Shaping a minibinder for an archaeal 4VR domain protein

The target is an archaeal protein containing a 4-vinyl reductase (4VR) domain, and the sequence used here may cover just one domain of it. Its binding site combines a largely hydrophobic beta strand with the surrounding helices.

Target sequence: MGVGAEADDASIQAAFFIMPTQILKSLHDEFVELAGRDAAGAILFRIGYSSGEAVTRKINIEVDGDLTLPETLTSLWIEMGLGRIIVTEEPGGRLHVECDGSTEALAMGQTGEPSCDLTRGYLAGTTSALTGRRYRCTEERCISAGDGICEFMLVPRED

The starting design is a minibinder of 65 residues: SIDDDGNFIAFPADVSPDLDPATRRFLEASNRIMRDYAELPGRTEEDYREFMRQIRAAALEYLAQ

Modelled complex:
Amino acid sequence: MGVGAEADDASIQAAFFIMPTQILKSLHDEFVELAGRDAAGAILFRIGYSSGEAVTRKINIEVDGDLTLPETLTSLWIEMGLGRIIVTEEPGGRLHVECDGSTEALAMGQTGEPSCDLTRGYLAGTTSALTGRRYRCTEERCISAGDGICEFMLVPRED
Amino acid sequence: SIDDDGNFIAFPADVSPDLDPATRRFLEASNRIMRDYAELPGRTEEDYREFMRQIRAAALEYLAQ
């Protein structure tokens, strides 16, 4: 019997499955072919959003514990393989996020535009679940657009 | 088949779907399809094409809403 301190390793491993990162471009390309770029982005965002909400429940991480919201998000991103992020809190509950080595951007390559639709969904869903406020997320700069890093803005929705 | 050494992304085993039924059905389907593919003992090119076929079908159903 695993009698560790708090979380059981077997319980954590049952919470996730792992995909090769190469499928990210394949999913994007297929959805673009089906419905165009805007619809593909919306589809990927929704997958990410749902995943972010689910991750929060499975890990049972609370912002009020030992970690701040930025620290919680940063730690989670490493564990999920989405890249390394730096999160800065701004007025009004906004969060500025820089992502170095975004897994999605690297998988997409040089598309000429911001392309991390799944990642911004993940950010929005995770942050919404952790804070109890609904969030939206935009990608302002992207490695796939020729920038040196990916940059996201999380903004709470009032309604 | 597909080499995923050291290059991976984790997804939760369950999804937390939106409230509307069409989105929920799509998210549950896409998650199941991804999970089934991830759990194959060996992933051939045919497995990949079937995975993509199933994803496409789920997306088409969703878009028809």

One binder strand pairs with the target strand running from F16 to P20. The binder's first helix lies against target F17, M19, I43 and I47, while its second follows the target helix from S26 to A35. All structures and binding outcomes here are computed rather than measured. Each design makes one mutation in the parent sequence, meaning the best sequence so far.

We begin with P17N, in the loop after the binder's strand. In this model, it appears to leave the binder no better or worse at binding. The proline has no consistent target contact, and the asparagine only grazes target R57. Elsewhere, contacts with target T21 and packing against target S26 disappear at no evident cost. The parent sequence stays the same.

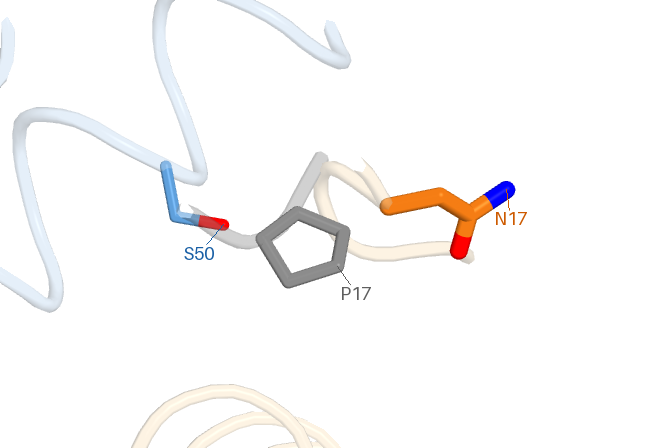
P17N near target S50, with the old side chain in gray, the new one in orange and the target in blue. Throughout, dashed lines are the polar contacts of just the one model drawn; the text goes by what most predictions agree on, which may be fewer bonds.

Next comes F51H, in the second helix. In a word, the prediction is worse, and by a wide margin. The phenylalanine rests against target M19, whereas the histidine design cannot be placed reliably on the target. A polar ring may be poorly tolerated in this hydrophobic spot, though there are no new contacts to confirm that. F51 is kept.

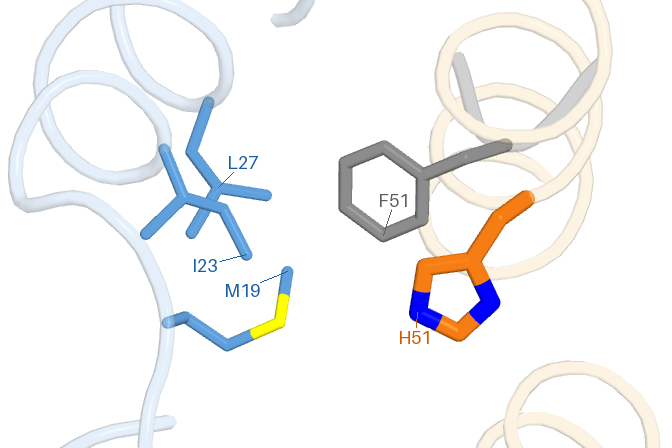
F51H, with target M19, I23 and L27.

A10V, in the strand, is predicted to make the binder superior to the parent sequence. Valine retains alanine's packing against target M80 and its backbone hydrogen bonds to target M80 and Y122, and it also reaches target F16. The added hydrophobic contact and valine's preference for strands plausibly both help. Elsewhere some packing is lost, while binder R35 gains a hydrogen bond to the backbone of target A14. This design becomes the parent sequence.

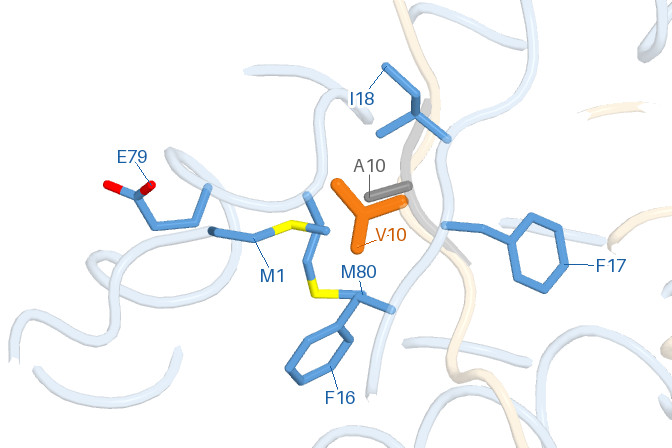
A10V, with target residues including F16, F17, I18 and M80.

If Y48F is made in the second helix, binding is expected to be better. The tyrosine forms a hydrogen bond with target S26, and the phenylalanine, lacking the hydroxyl, packs against that serine instead. An interface hydrogen bond has to repay the cost of taking its partners out of water, and perhaps this one does not. Y48F is carried forward alongside A10V.

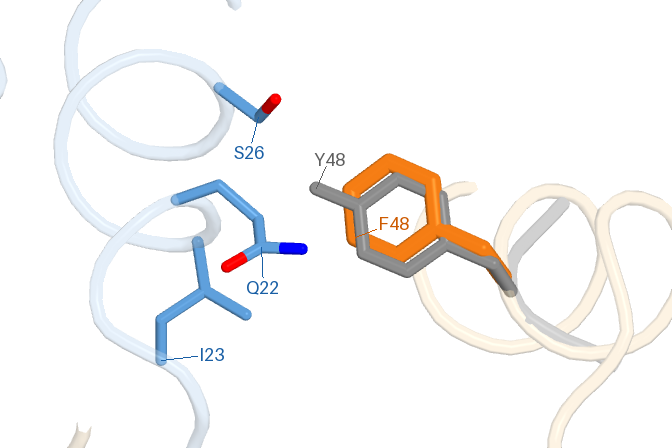
Y48F, with target Q22, I23 and S26.

S30V, in the first helix, is computed to be about neutral for binding. The serine has no regular partner on the target, and the valine just brushes target I47. Binder F11 gains contact with target L118, but binder A38 and M52 lose target F17 and L27, respectively, so the changes may cancel. The mutation is not adopted.

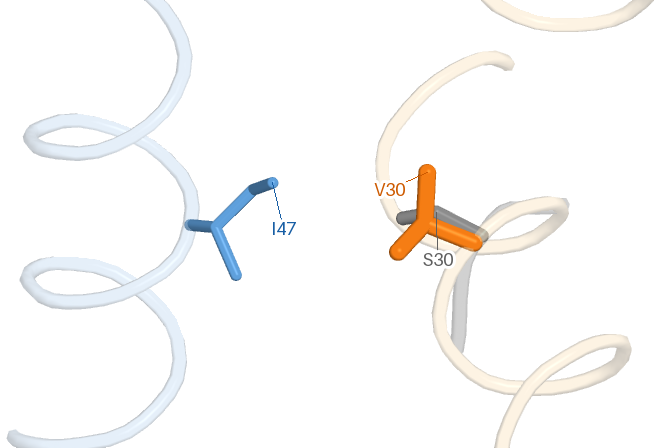
S30V beside target I47.

What L60E produces, late in the second helix, is essentially unaltered predicted binding. Leucine and glutamate both lie against target L34, and binder L63 shifts from target A35 to L34. Glutamate can probably supply this contact with its methylene groups while leaving its charge in water. The parent sequence keeps L60.

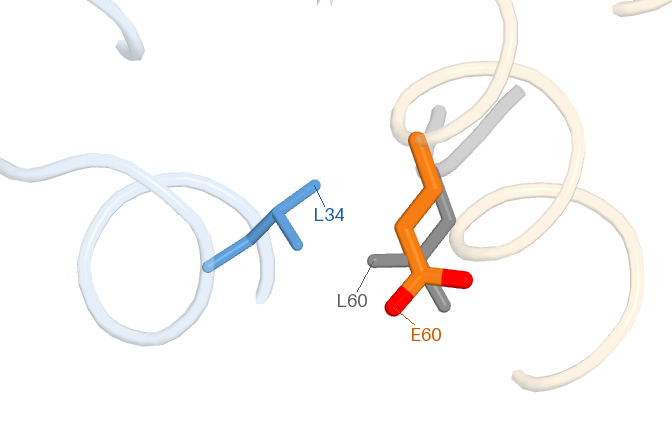
L60E beside target L34.

In this model, the strand mutation I9M appears to leave the binder worse at binding. Methionine preserves isoleucine's backbone hydrogen bond with target M19 and its packing against target L24 and L82, and even adds target L118. The contacts therefore do not explain the loss. One possibility is that a flexible chain supports the strand less well than a beta-branched one. I9 stays.

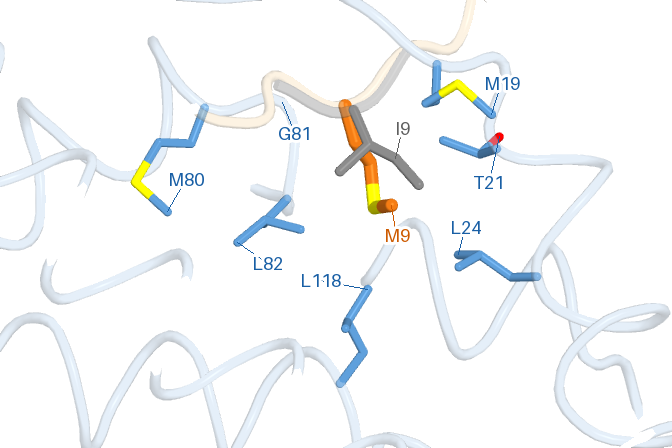
I9M, with target residues including M19, L24, L82 and L118.

For M34V, in the first helix, the short version of the prediction is much worse. Methionine reaches target F17 and M19, but valine holds no lasting contact. The binder shifts on the target: its F8 leaves target I18, and its I9 loses both target L24 and the backbone bond to target M19. Methionine's length seems to help seat the strand, and valine is also less suited to a helix. M34 is retained.

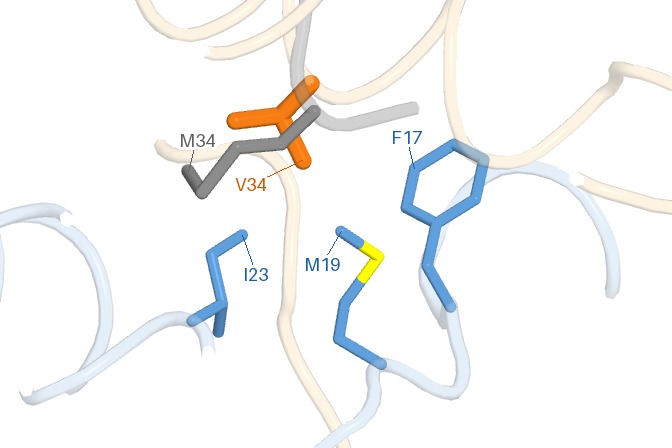
M34V, with target F17, M19 and I23.

F11W, in the strand, is predicted to make the binder far inferior to the parent sequence. Like phenylalanine, tryptophan pairs its backbone with target F17 and packs against target F17 and M19, and it extends to target I47 and L118. However, binder Y37 and F51 both lose target M19. The larger ring may gain its contacts by disturbing the fit of the helices. The mutation is dropped.

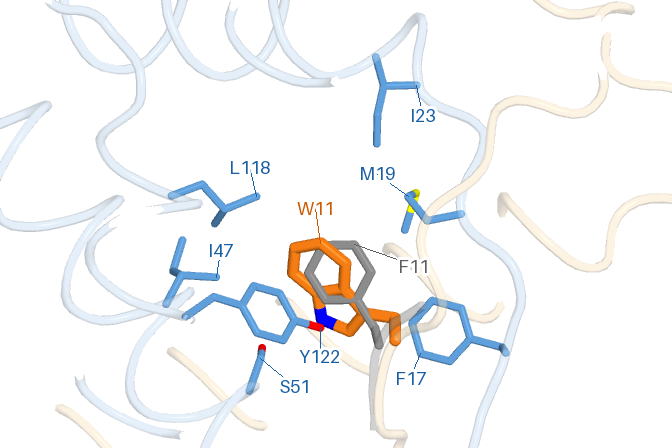
F11W, with target residues including F17, M19, I47 and L118.

If F26M is made in the first helix, binding is expected to be poorer. Phenylalanine covers target I43 and I47, while methionine makes only glancing contact with I43. Binder T23 gains a hydrogen bond to target R46, and binder A38 loses target F17. A broad ring probably covers the target's isoleucines better than a thin chain can. F26 remains.

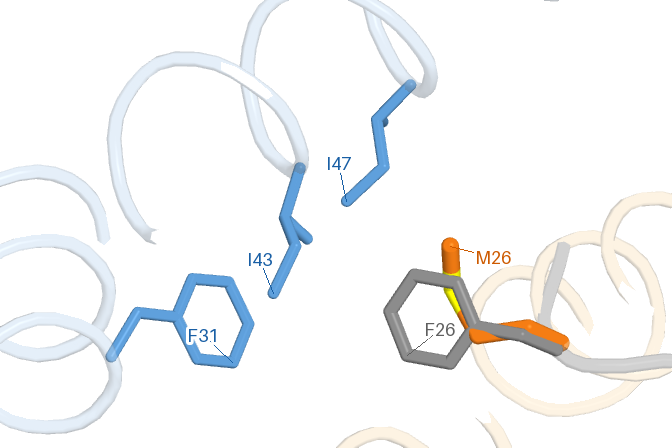
F26M, with target F31, I43 and I47.

F11V, back in the strand, is a large loss for predicted binding. Valine touches target V55 but gives up phenylalanine's packing against target F17 and M19, along with the backbone bond to F17. Next door, binder V10 loses its hold on target M80 and Y122. This suggests that the ring anchors the strand, and that a strand-favoring residue alone cannot replace it. We keep F11.

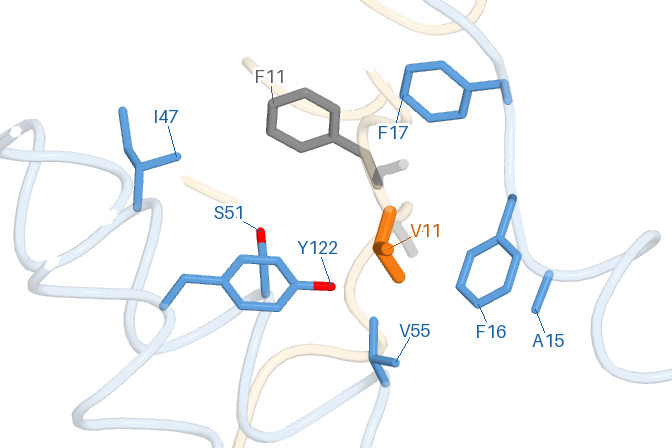
F11V, with target residues including F17, V55 and Y122.

What F51A produces in the second helix is roughly unchanged binding in the model. Alanine loses the ring's contacts with target M19 and I23, but binder M34 and M52 now reach I23, which may compensate. Contacts also rearrange farther along the helix. Since the ring appears dispensable, the earlier histidine result more likely reflects added polarity than lost packing. The parent sequence is unchanged.

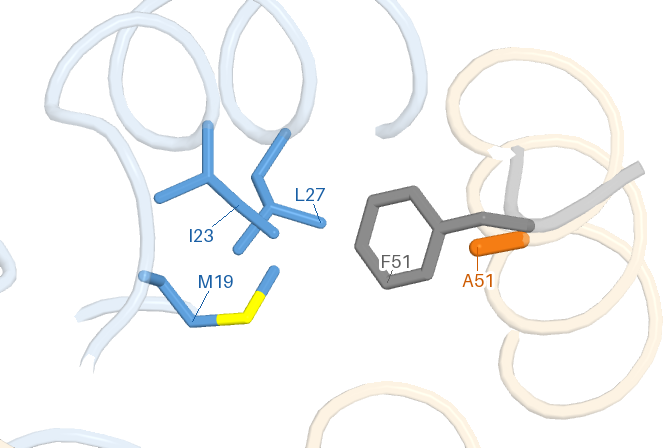
F51A, with target M19, I23 and L27.

In this model, N31F in the first helix appears to weaken binding. Both asparagine and phenylalanine lie against target F17. Binder A38 loses that same residue, while binder F11 gains target L118 and binder T23 bonds to target R46. Crowding around F17 is possible, but the neutral S30V design also loses the A38 contact, so the cause is unclear. N31 is kept.

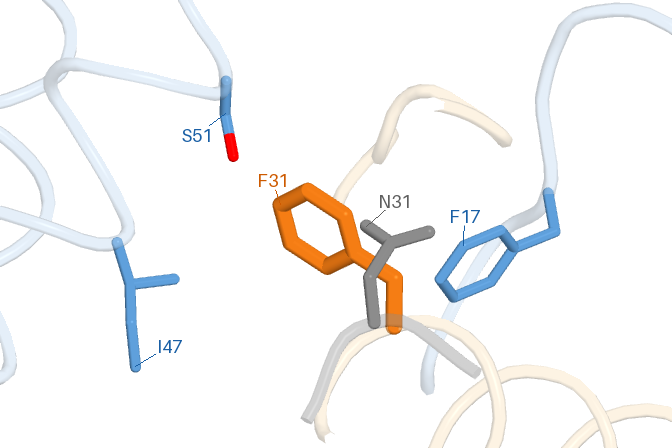
N31F, with target F17, I47 and S51.

Summed up briefly, the strand mutation V10G is predicted to be far worse. The backbone hydrogen bonds to target M80 and Y122 survive, but valine's packing against target F16 and M80 disappears, and binder A13 no longer packs against target A15. Valine thus outperforms both alanine and glycine, presumably because it buries more surface and stiffens the strand. V10 stays.

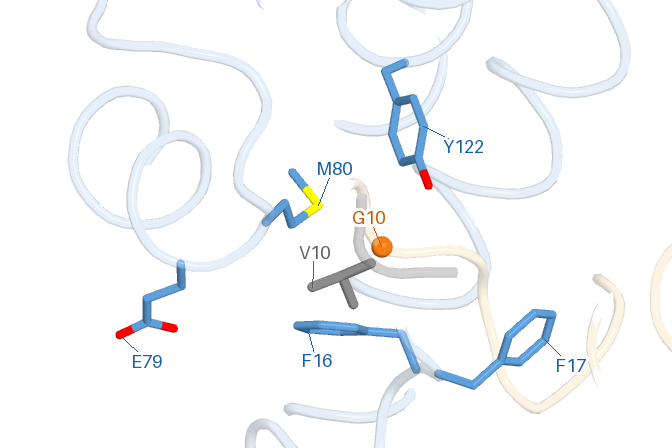
V10G, with target residues including F16, M80 and Y122.

I2V, in the loop at the binder's amino terminus, leaves predicted binding on par with the parent sequence. Neither residue engages the target consistently, so removing a methyl group here probably has little bearing on the interface. The mutation is not carried forward.

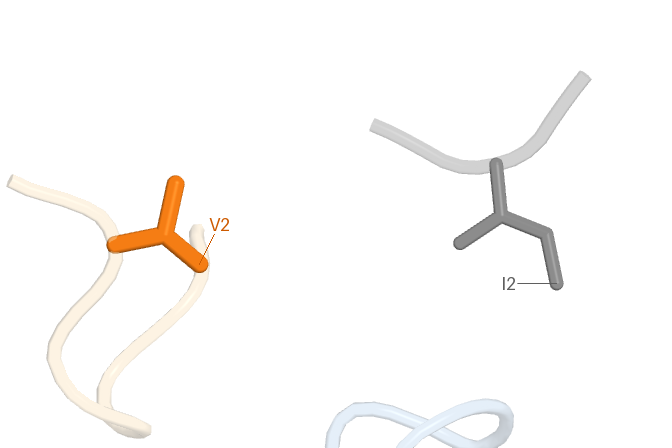
I2V, with the old binder laid onto the new pose and no target residue close enough to draw.

If I9W is made in the strand, binding is expected to be much poorer. Tryptophan keeps the backbone bond to target M19 and the contact with target L24, and exchanges target L82 for T103, E104, L118, T119 and Y122. Meanwhile binder V10 loses its bond and packing with target M80, and binder I55 leaves target L27. Accommodating the bulky ring seems to pry other parts of the interface loose. I9 is retained.

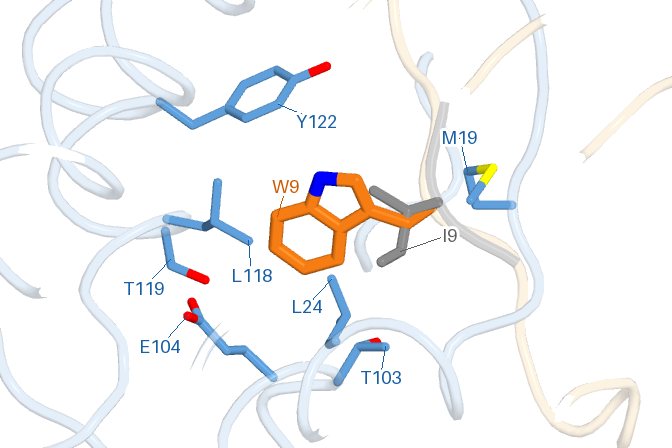
I9W, with target residues including M19, L24, T103, L118 and Y122.

F26H, in the first helix, is computed to be a severe loss for binding. Phenylalanine lies over target I43 and I47, but with histidine no dependable bound arrangement emerges. Taken with F26M, this suggests that the patch prefers a side chain that is both broad and nonpolar. The parent sequence keeps F26.

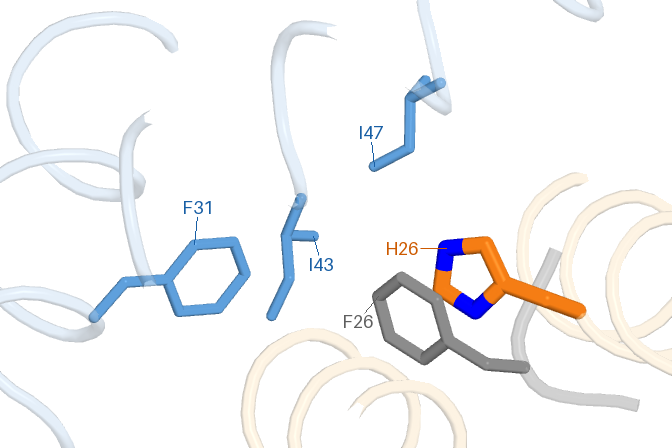
F26H, with target F31, I43 and I47.

The best design overall carries A10V and Y48F. It is predicted to bind better than the starting design, and its interface is modelled with confidence.

Final sequence: SIDDDGNFIVFPADVSPDLDPATRRFLEASNRIMRDYAELPGRTEEDFREFMRQIRAAALEYLAQ

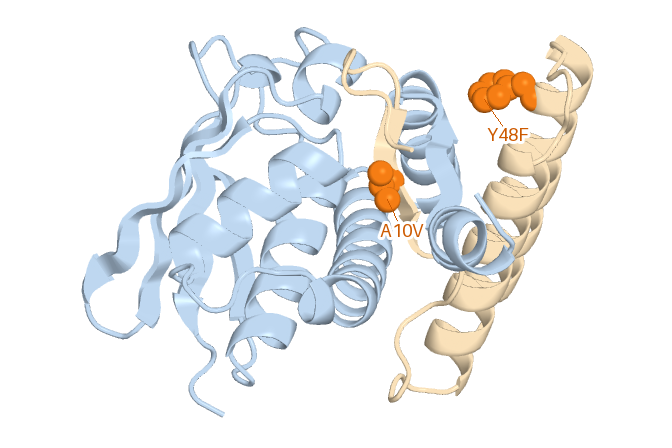
The whole final complex, with the target in pale blue, the binder in pale orange and the side chains from A10V and Y48F as orange spheres.

For this target, the predictions favor a binder strand whose backbone pairs with target F17, M19 and M80 and whose hydrophobic side chains are closely matched in size. Among the residues tried, that means isoleucine at binder position 9 against target L24 and L82, valine at 10 against target F16 and M80, and phenylalanine at 11 against target F17 and M19. In the binder's helices, they favor a nonpolar ring at 26 over target I43 and I47, the reach of methionine at 34 toward target F17 and M19, and phenylalanine over tyrosine at 48 beside target S26.

The predictions disfavor histidine at binder positions 26 and 51, methionine at 9 or 26, tryptophan at 9 or 11, phenylalanine at 31, and shorter side chains at 10, 11 or 34. Binder positions 2, 17, 30 and 60 tolerate the mutations tried, and 51 tolerates alanine. Above all, they favor side chains that fit while preserving the strand pairing, since touching more of the target does not by itself improve predicted binding.